# Designing a minibinder for a thiamine-binding protein domain-containing protein

Target, a thiamine-binding protein domain-containing protein: MILAEITYIPIGEGTSASKYVNAALAEFKKMGIAFYPNSMGTVIEAKDLETIFEAVKRGEEAIIQKGIKRVETYLKIDHRIDAENSVQKKISELKY

Starting binder: SPKKKRVAELAKEVRELIKEVEEKGYKDTAYTYTQMLKEALKEKLDEAIEYSEGIIRQLKEYLQ

The two are predicted to dock like this:
Amino acid sequence: MILAEITYIPIGEGTSASKYVNAALAEFKKMGIAFYPNSMGTVIEAKDLETIFEAVKRGEEAIIQKGIKRVETYLKIDHRIDAENSVQKKISELKY
Amino acid sequence: SPKKKRVAELAKEVRELIKEVEEKGYKDTAYTYTQMLKEALKEKLDEAIEYSEGIIRQLKEYLQ
Repeated sequence: MILAEITYIPIGEGTSASKYVNAALAEFKKMGIAFYPNSMGTVIEAKDLETIFEAVKRGEEAIIQKGIKRVETYLKIDHRIDAENSVQKKISELKY
Repeated sequence: SPKKKRVAELAKEVRELIKEVEEKGYKDTAYTYTQMLKEALKEKLDEAIEYSEGIIRQLKEYLQ
């Protein structure tokens, strides 16, 4: 799996983004990809870059369909080719 | 109910695909999708069907 972090910033609608983020999360669920929302964005796990970009696109389209006319999207990709990469594996290695 | 039977069929297919994915060496993927199936089975029937169908599509991509 490849890891990516996605942050959607709807522009022109008050200070609440939850309904827009929820619309994007529903698309990730329909795609059957793993997603992990957090206070700053959403981490996803996907097989390849094509799937990551499709997820980003579908999330944006869902946000726009909620009535926003402008969205700024940040995407950070952690792509390693020497081993599998997963949220669970990374978290399990942390001690706190 | 027909939806309960459909969910059970999808869950069986998901478990079979997870086993195949693990046998191909995708152990972290197999673990993740095992947890995702558990979450899907907690949903209302229509959502469980849709989520499980998405899971199947993704698992098949690993097996191509």

All structures and binding outcomes here are computer predictions, not laboratory measurements.

## Side chains along helices 2 and 3

How does Y33V, in the binder's helix 2, change binding to the target?

Result: It erodes predicted binding relative to the parent, meaning the best design so far, here the starting binder. Y33 hydrogen bonds to the backbone of target G32, and the mutant cannot be placed reliably on the target. Valine is short and has no hydroxyl, so it probably cannot replace that link. The parent stays.

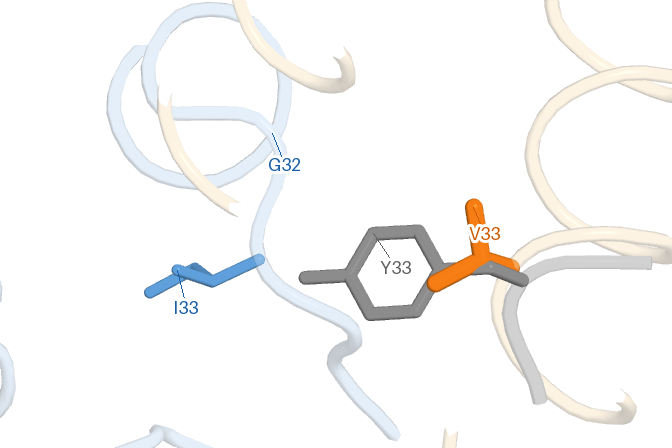
Y33V near target G32 and I33, with the old side chain in gray, the new one in orange and target residues in blue. Only one of the repeated predictions is pictured each time, with dashes for its possible hydrogen bonds; the text counts only contacts that most of the models share.

Does Y51L, in helix 3, improve recognition of the target?

Result: No, predicted recognition worsens, and the change is dropped. Y51 rests against target K29, whereas the mutant has no trustworthy bound position. A lysine's long hydrocarbon stem can lie along a flat ring, a surface that branched leucine may imitate poorly.

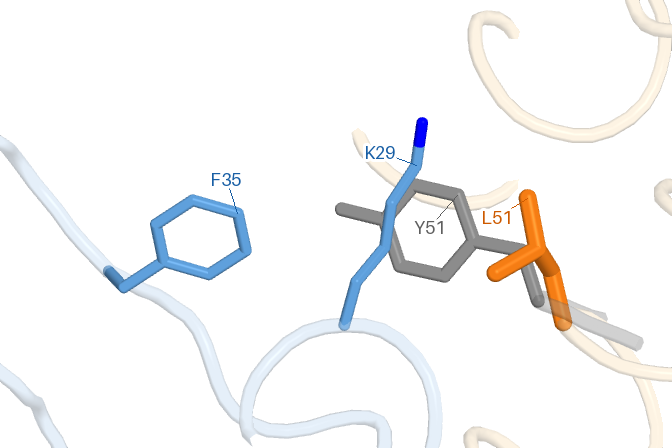
Y51L with target K29 and F35.

How does E61F, late in helix 3, look for binding?

Result: Poor; modelled binding deteriorates, so E61 stays. The glutamate only grazes target K47, and the mutant's placement is uncertain. So light a contact does not explain the loss, though a bulky, rigid ring may be hard to fit here.

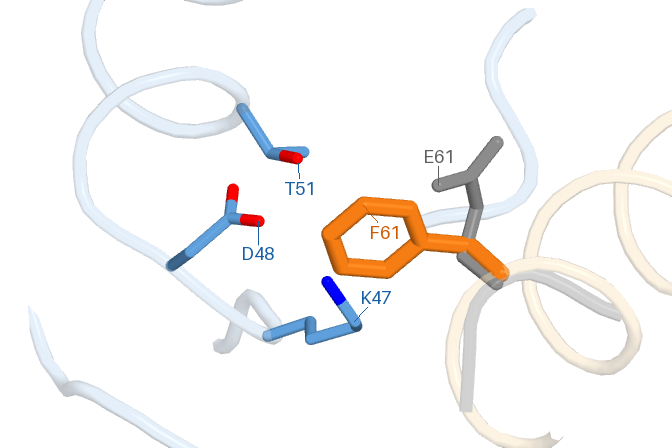
E61F overlaid on the parent's pose, with target K47, D48 and T51.

After E50A and I55T, both in helix 3, does the binder attach better than before?

Result: No, it is predicted to attach far less well, and neither change is kept. In the parent, E50 lies against target K30 and I55 brushes target G32; the mutant yields no dependable pose. Alanine offers less packing surface, and polar threonine may weaken the binder's own hydrophobic packing, but their effects cannot be separated.

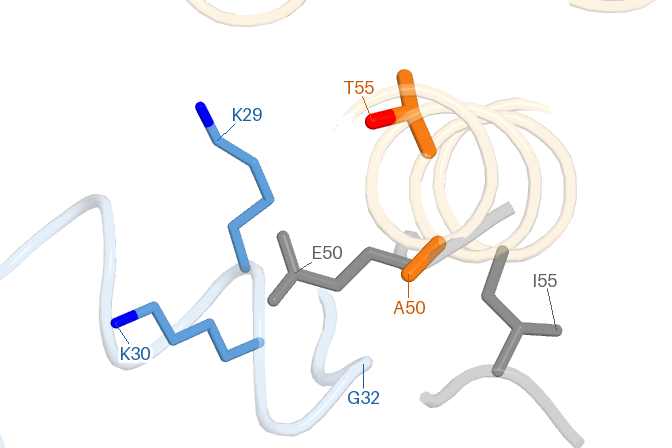
E50A and I55T with target K29, K30 and G32.

True or false: do T34S in helix 2 and E50I in helix 3 together make a weaker binder?

Result: False, it becomes a stronger binder in the prediction, and this mutant is the new parent. Position 34 has no lasting target contact as either residue. I50 packs against target K30, as E50 does in the starting binder. Binder Y51 now also reaches K30, and binder D28 gains a hydrogen bond to target S86. Isoleucine plausibly suits the lysine's nonpolar stem, although S34 could contribute indirectly.

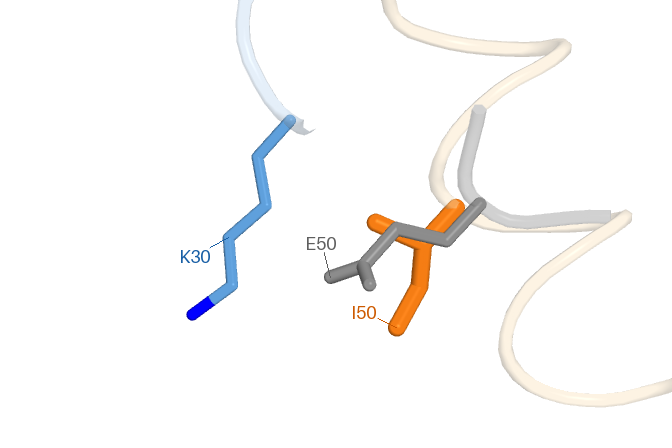
E50I beside target K30.

Does binding rise after Y51D in helix 3?

Result: No, computed binding falls steeply, so the parent is retained. Y51 lies across target K29 and K30, and with aspartate no convincing complex emerges. An acid beside lysines may look attractive, but this position seems to need broad packing against their stems, which a short, charged side chain cannot supply.

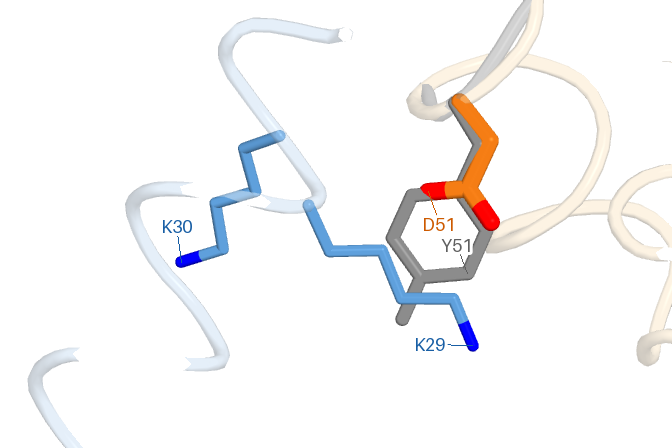
Y51D overlaid on the parent's pose, with target K29 and K30.

## Helix 2 and the start of helix 3

What does T29Q, early in helix 2, do to binding?

Result: It boosts predicted binding, and Q29 is carried forward. T29 packs on target M1 and makes side-chain and backbone hydrogen bonds with target E84. Q29 keeps the M1 contact but bonds to target E45 instead, and binder Y26 also settles against M1. In exchange, binder D28 loses its backbone bond to E84, and binder M36 and Q58 lose their packing on target I33. Glutamine's longer reach and amide tip probably suit this mixed polar and nonpolar patch.

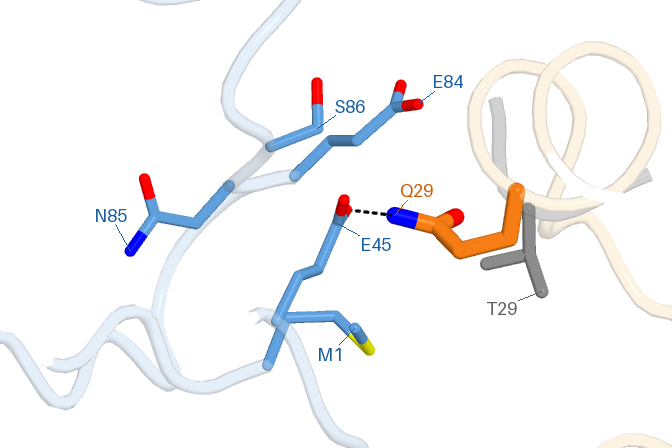
T29Q among target M1, E45, E84, N85 and S86.

Is the target recognized better with L45E, at the start of the binder's helix 3?

Result: No; predicted recognition is essentially unaffected, and the change is not adopted. Neither leucine nor glutamate makes steady contact with the target here, which probably explains why such different chemistry is tolerated.

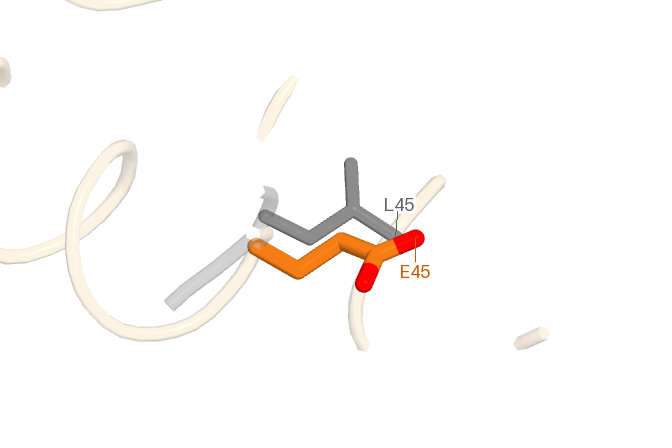
L45E, with no target residue near enough to be drawn.

What is the outlook for binding with Y33L in helix 2?

Result: Very poor; modelled binding deteriorates sharply, so Y33 stays. Its hydrogen bond to the backbone of target G32 gives way to a glancing touch from leucine, and binder Q29 loses its bond to target E45. Binder M36 and Q58 regain packing on target I33, evidently without compensating. As with valine, hydrophobic bulk seems no substitute for tyrosine's reach and hydroxyl.

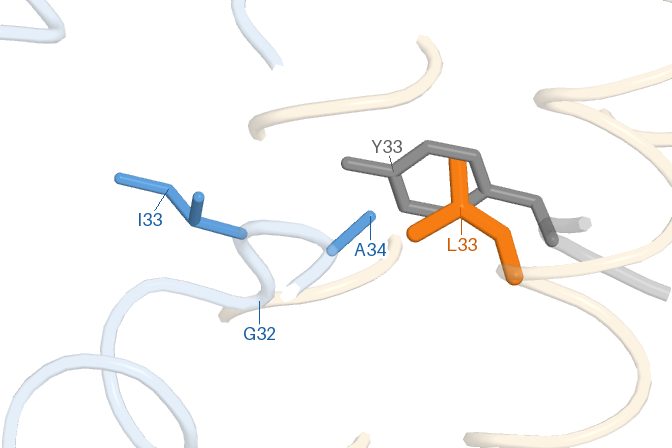
Y33L with target G32, I33 and A34.

Does the binder hold the target better after Y33P in helix 2 and Y51I in helix 3?

Result: No, it is expected to hold far less well, and both changes are discarded. The mutant gives up the tyrosine that bonds to target G32 and the one covering target K29 and K30, and its pose is unreliable. Proline may also distort helix 2, since it lacks the backbone NH that a helix uses. Either change could be responsible.

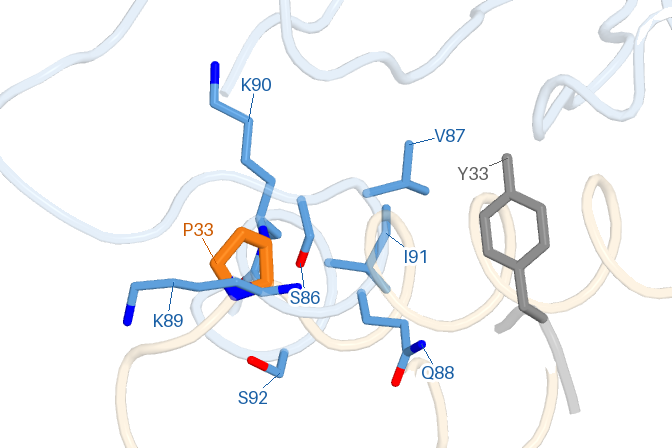
Y33P overlaid on the parent's pose, with target residues S86 through S92.

## The binder's tail and the helical face

True or false: does Q64V, at the binder's C-terminus, weaken binding?

Result: False; predicted binding barely shifts, and the parent stays. Q64 just brushes target K47, while V64 forms a hydrogen bond to it through its backbone. Such a bond needs no particular side chain, and at a potentially mobile chain end it may be worth little.

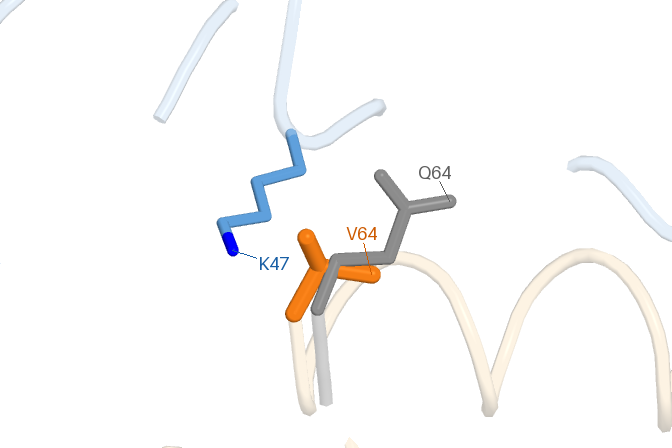
Q64V beside target K47.

Does binding go up with Y31T in helix 2 and G54W in helix 3?

Result: No, it drops heavily in the model, and neither change survives. In the parent, Y31 lightly touches target Q88, and G54 skims target K30, M31 and G32. The mutant has no credible docked position. Glycine may let helix 3 approach closely where tryptophan would collide, but Y31T could share the blame.

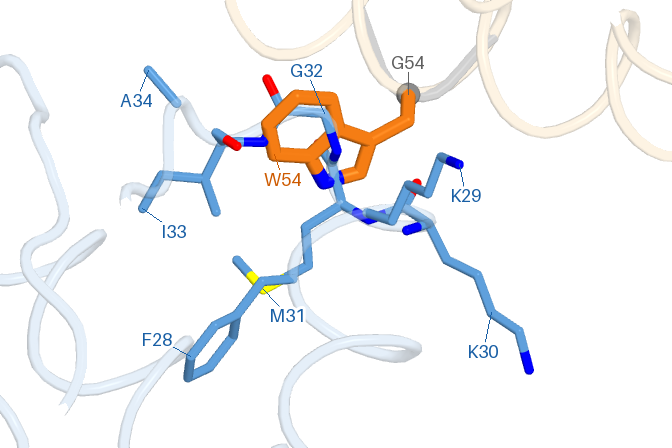
G54W overlaid on the parent's pose, with target residues F28 through A34.

How is binding affected by R57H in helix 3?

Result: Predicted binding erodes severely, so R57 is kept. Arginine hydrogen bonds to the backbone of target K30, whereas histidine only grazes target M31. Binder Q58 gains packing on target I33, but the binder-to-target contacts Y26–M1, Q29–E45 and M36–G32 disappear. Histidine is probably too short to reach the same backbone, and the effect seems to spread across the interface.

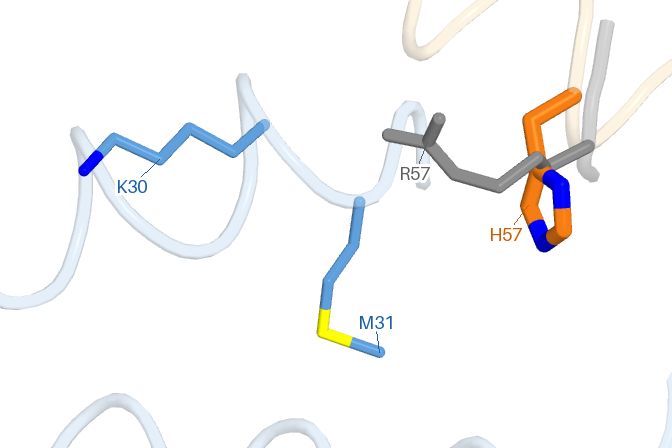
R57H with target K30 and M31.

Does Y51F, in helix 3, confer improved recognition?

Result: No; computed recognition is about the same, and the parent keeps Y51. Phenylalanine packs against target K29 and K30 just as tyrosine does. Set beside the leucine and aspartate mutants, this suggests that the aromatic ring matters here and the hydroxyl is dispensable.

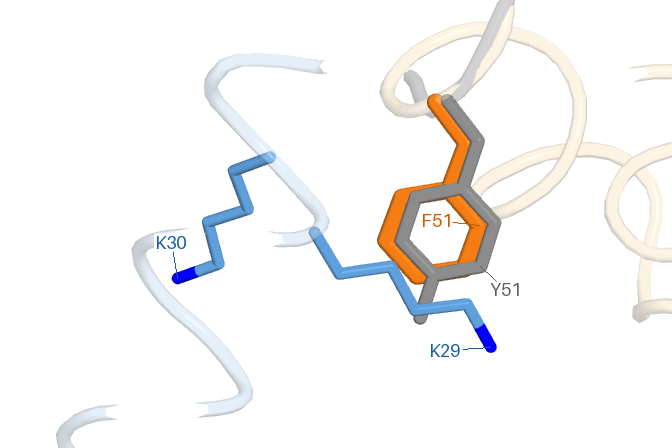
Y51F with target K29 and K30.

## The ends of helix 3 and the preceding loop

How does binding fare with Y62D, near the end of helix 3?

Result: Badly; predicted binding deteriorates greatly, and the change is rejected. Y62 packs against target M1 and K47, while the mutant cannot be positioned with confidence. Aspartate removes a broad packing surface and may bring negative charge close to target E45, which could outweigh any attraction to K47.

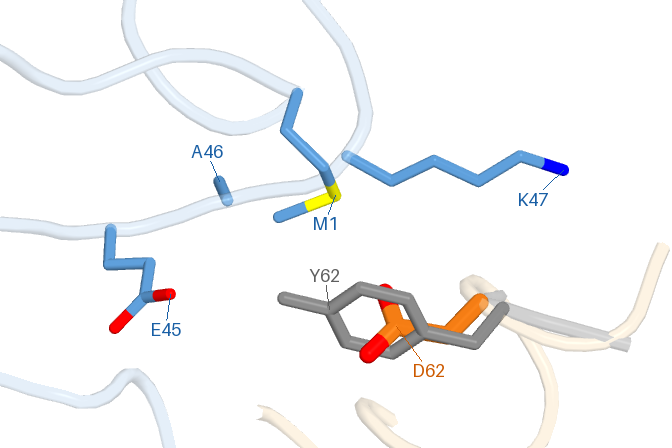
Y62D overlaid on the parent's pose, with target M1, E45, A46 and K47.

Does the binder attach more firmly after E61T in helix 3?

Result: Yes, it is predicted to attach better, and this mutant becomes the parent. E61 sits near the like charge of target D48. Neutral T61 lightly touches target K47, D48 and T51, and binder Q58 recovers its packing on target I33. Relief of repulsion is a likely reason. Phenylalanine also removes the charge yet fares worse in the starting design, so small size probably matters too.

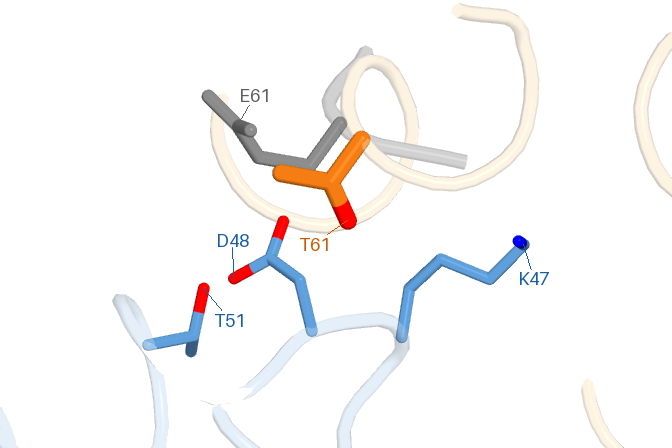
E61T with target K47, D48 and T51.

True or false: do I50E and Y62I, both in helix 3, leave the binder weaker?

Result: True, it becomes weaker in the model, so the parent stands. The restored E50 still packs on target K30. I62 keeps tyrosine's contact with target M1 but not with K47. Binder Y26 switches from packing on K47 to hydrogen bonding with it, and binder Q58 loses target I33. Reduced coverage of K47 may contribute, but so may the return to glutamate.

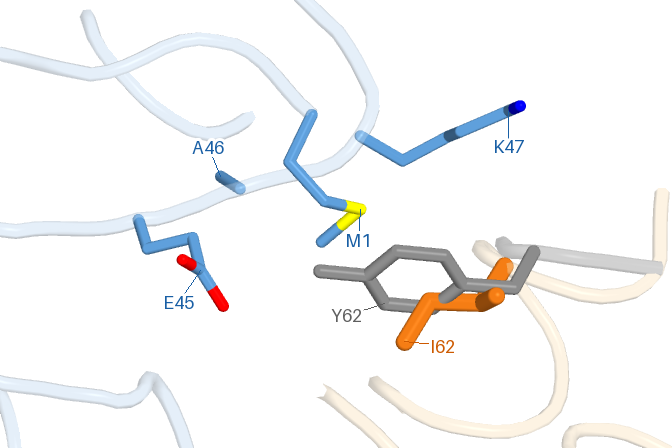
Y62I with target M1, E45, A46 and K47.

Is there a rise in binding after E43P, in the loop before helix 3, and R57M, within that helix?

Result: No, predicted binding falls a long way, and both changes are dropped. E43 forms a salt bridge with target K29, and R57 only lightly touches target K30 in this parent. Neither replacement keeps a steady target contact. The binder shifts position, and its D28 loses both packing and a backbone hydrogen bond with target Q88. The missing salt bridge, a stiffer loop or the loss of arginine could each play a part.

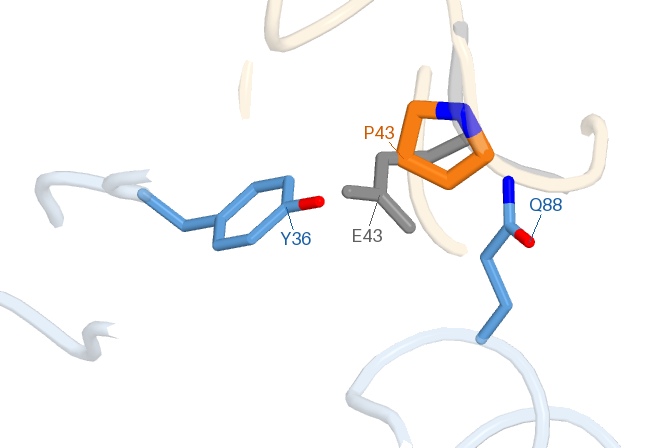
E43P with the parent overlaid on the mutant's pose, showing target Y36 and Q88.

## The whole interface

The best design carries T29Q, T34S, E50I and E61T. Its predicted binding is far better than the starting binder's, and its interface is modelled with confidence.

Final binder: SPKKKRVAELAKEVRELIKEVEEKGYKDQAYTYSQMLKEALKEKLDEAIIYSEGIIRQLKTYLQ

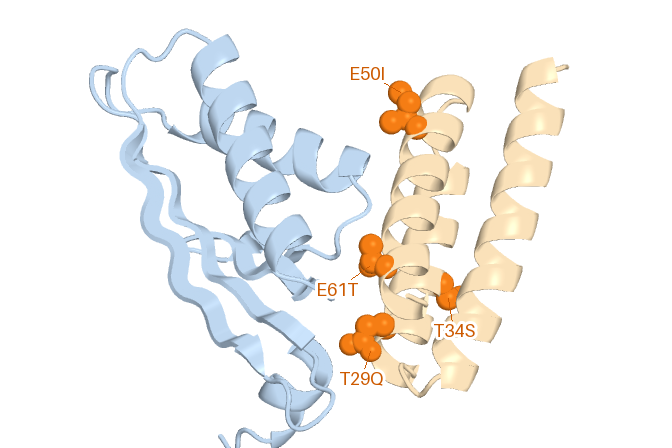
The final complex, with the target in pale blue, the binder in pale orange and side chains that differ from the start as orange spheres.

Around target K29 and K30, the predictions favor covering the lysine stems with an aromatic ring at binder position 51, either tyrosine or phenylalanine. They also favor I50, although it is never tested alone. Binder E43 supplies a salt bridge to K29.

Along the target backbone from K30 to G32, they favor long hydrogen-bonding side chains: binder Y33 and R57, though the arginine's bond is not present in every model. Binder Q58 bonds to the backbone of target M31, and binder M36 packs on target G32 and A34, but neither is varied.

At target M1 and K47, the predictions favor a broad ring at binder position 62, accompanied by Y26, and a small neutral residue at 61 beside target D48. Glutamine is preferred to threonine at binder position 29; in the final model it packs on target M1 and E45 and bonds to the backbone of target N85. Nearby, binder D28 engages target S86 and Q88, and binder T32 bonds to Q88.

The predictions disfavor aliphatic replacements for binder Y33 or Y51, aspartate at 51 or 62, histidine at 57 and a bulky ring at 61. Tryptophan at 54, threonine at 55 and proline at 33 or 43 are also suspect, though each appears only in a double mutant. The changes tried at binder positions 45 and 64 make little predicted difference.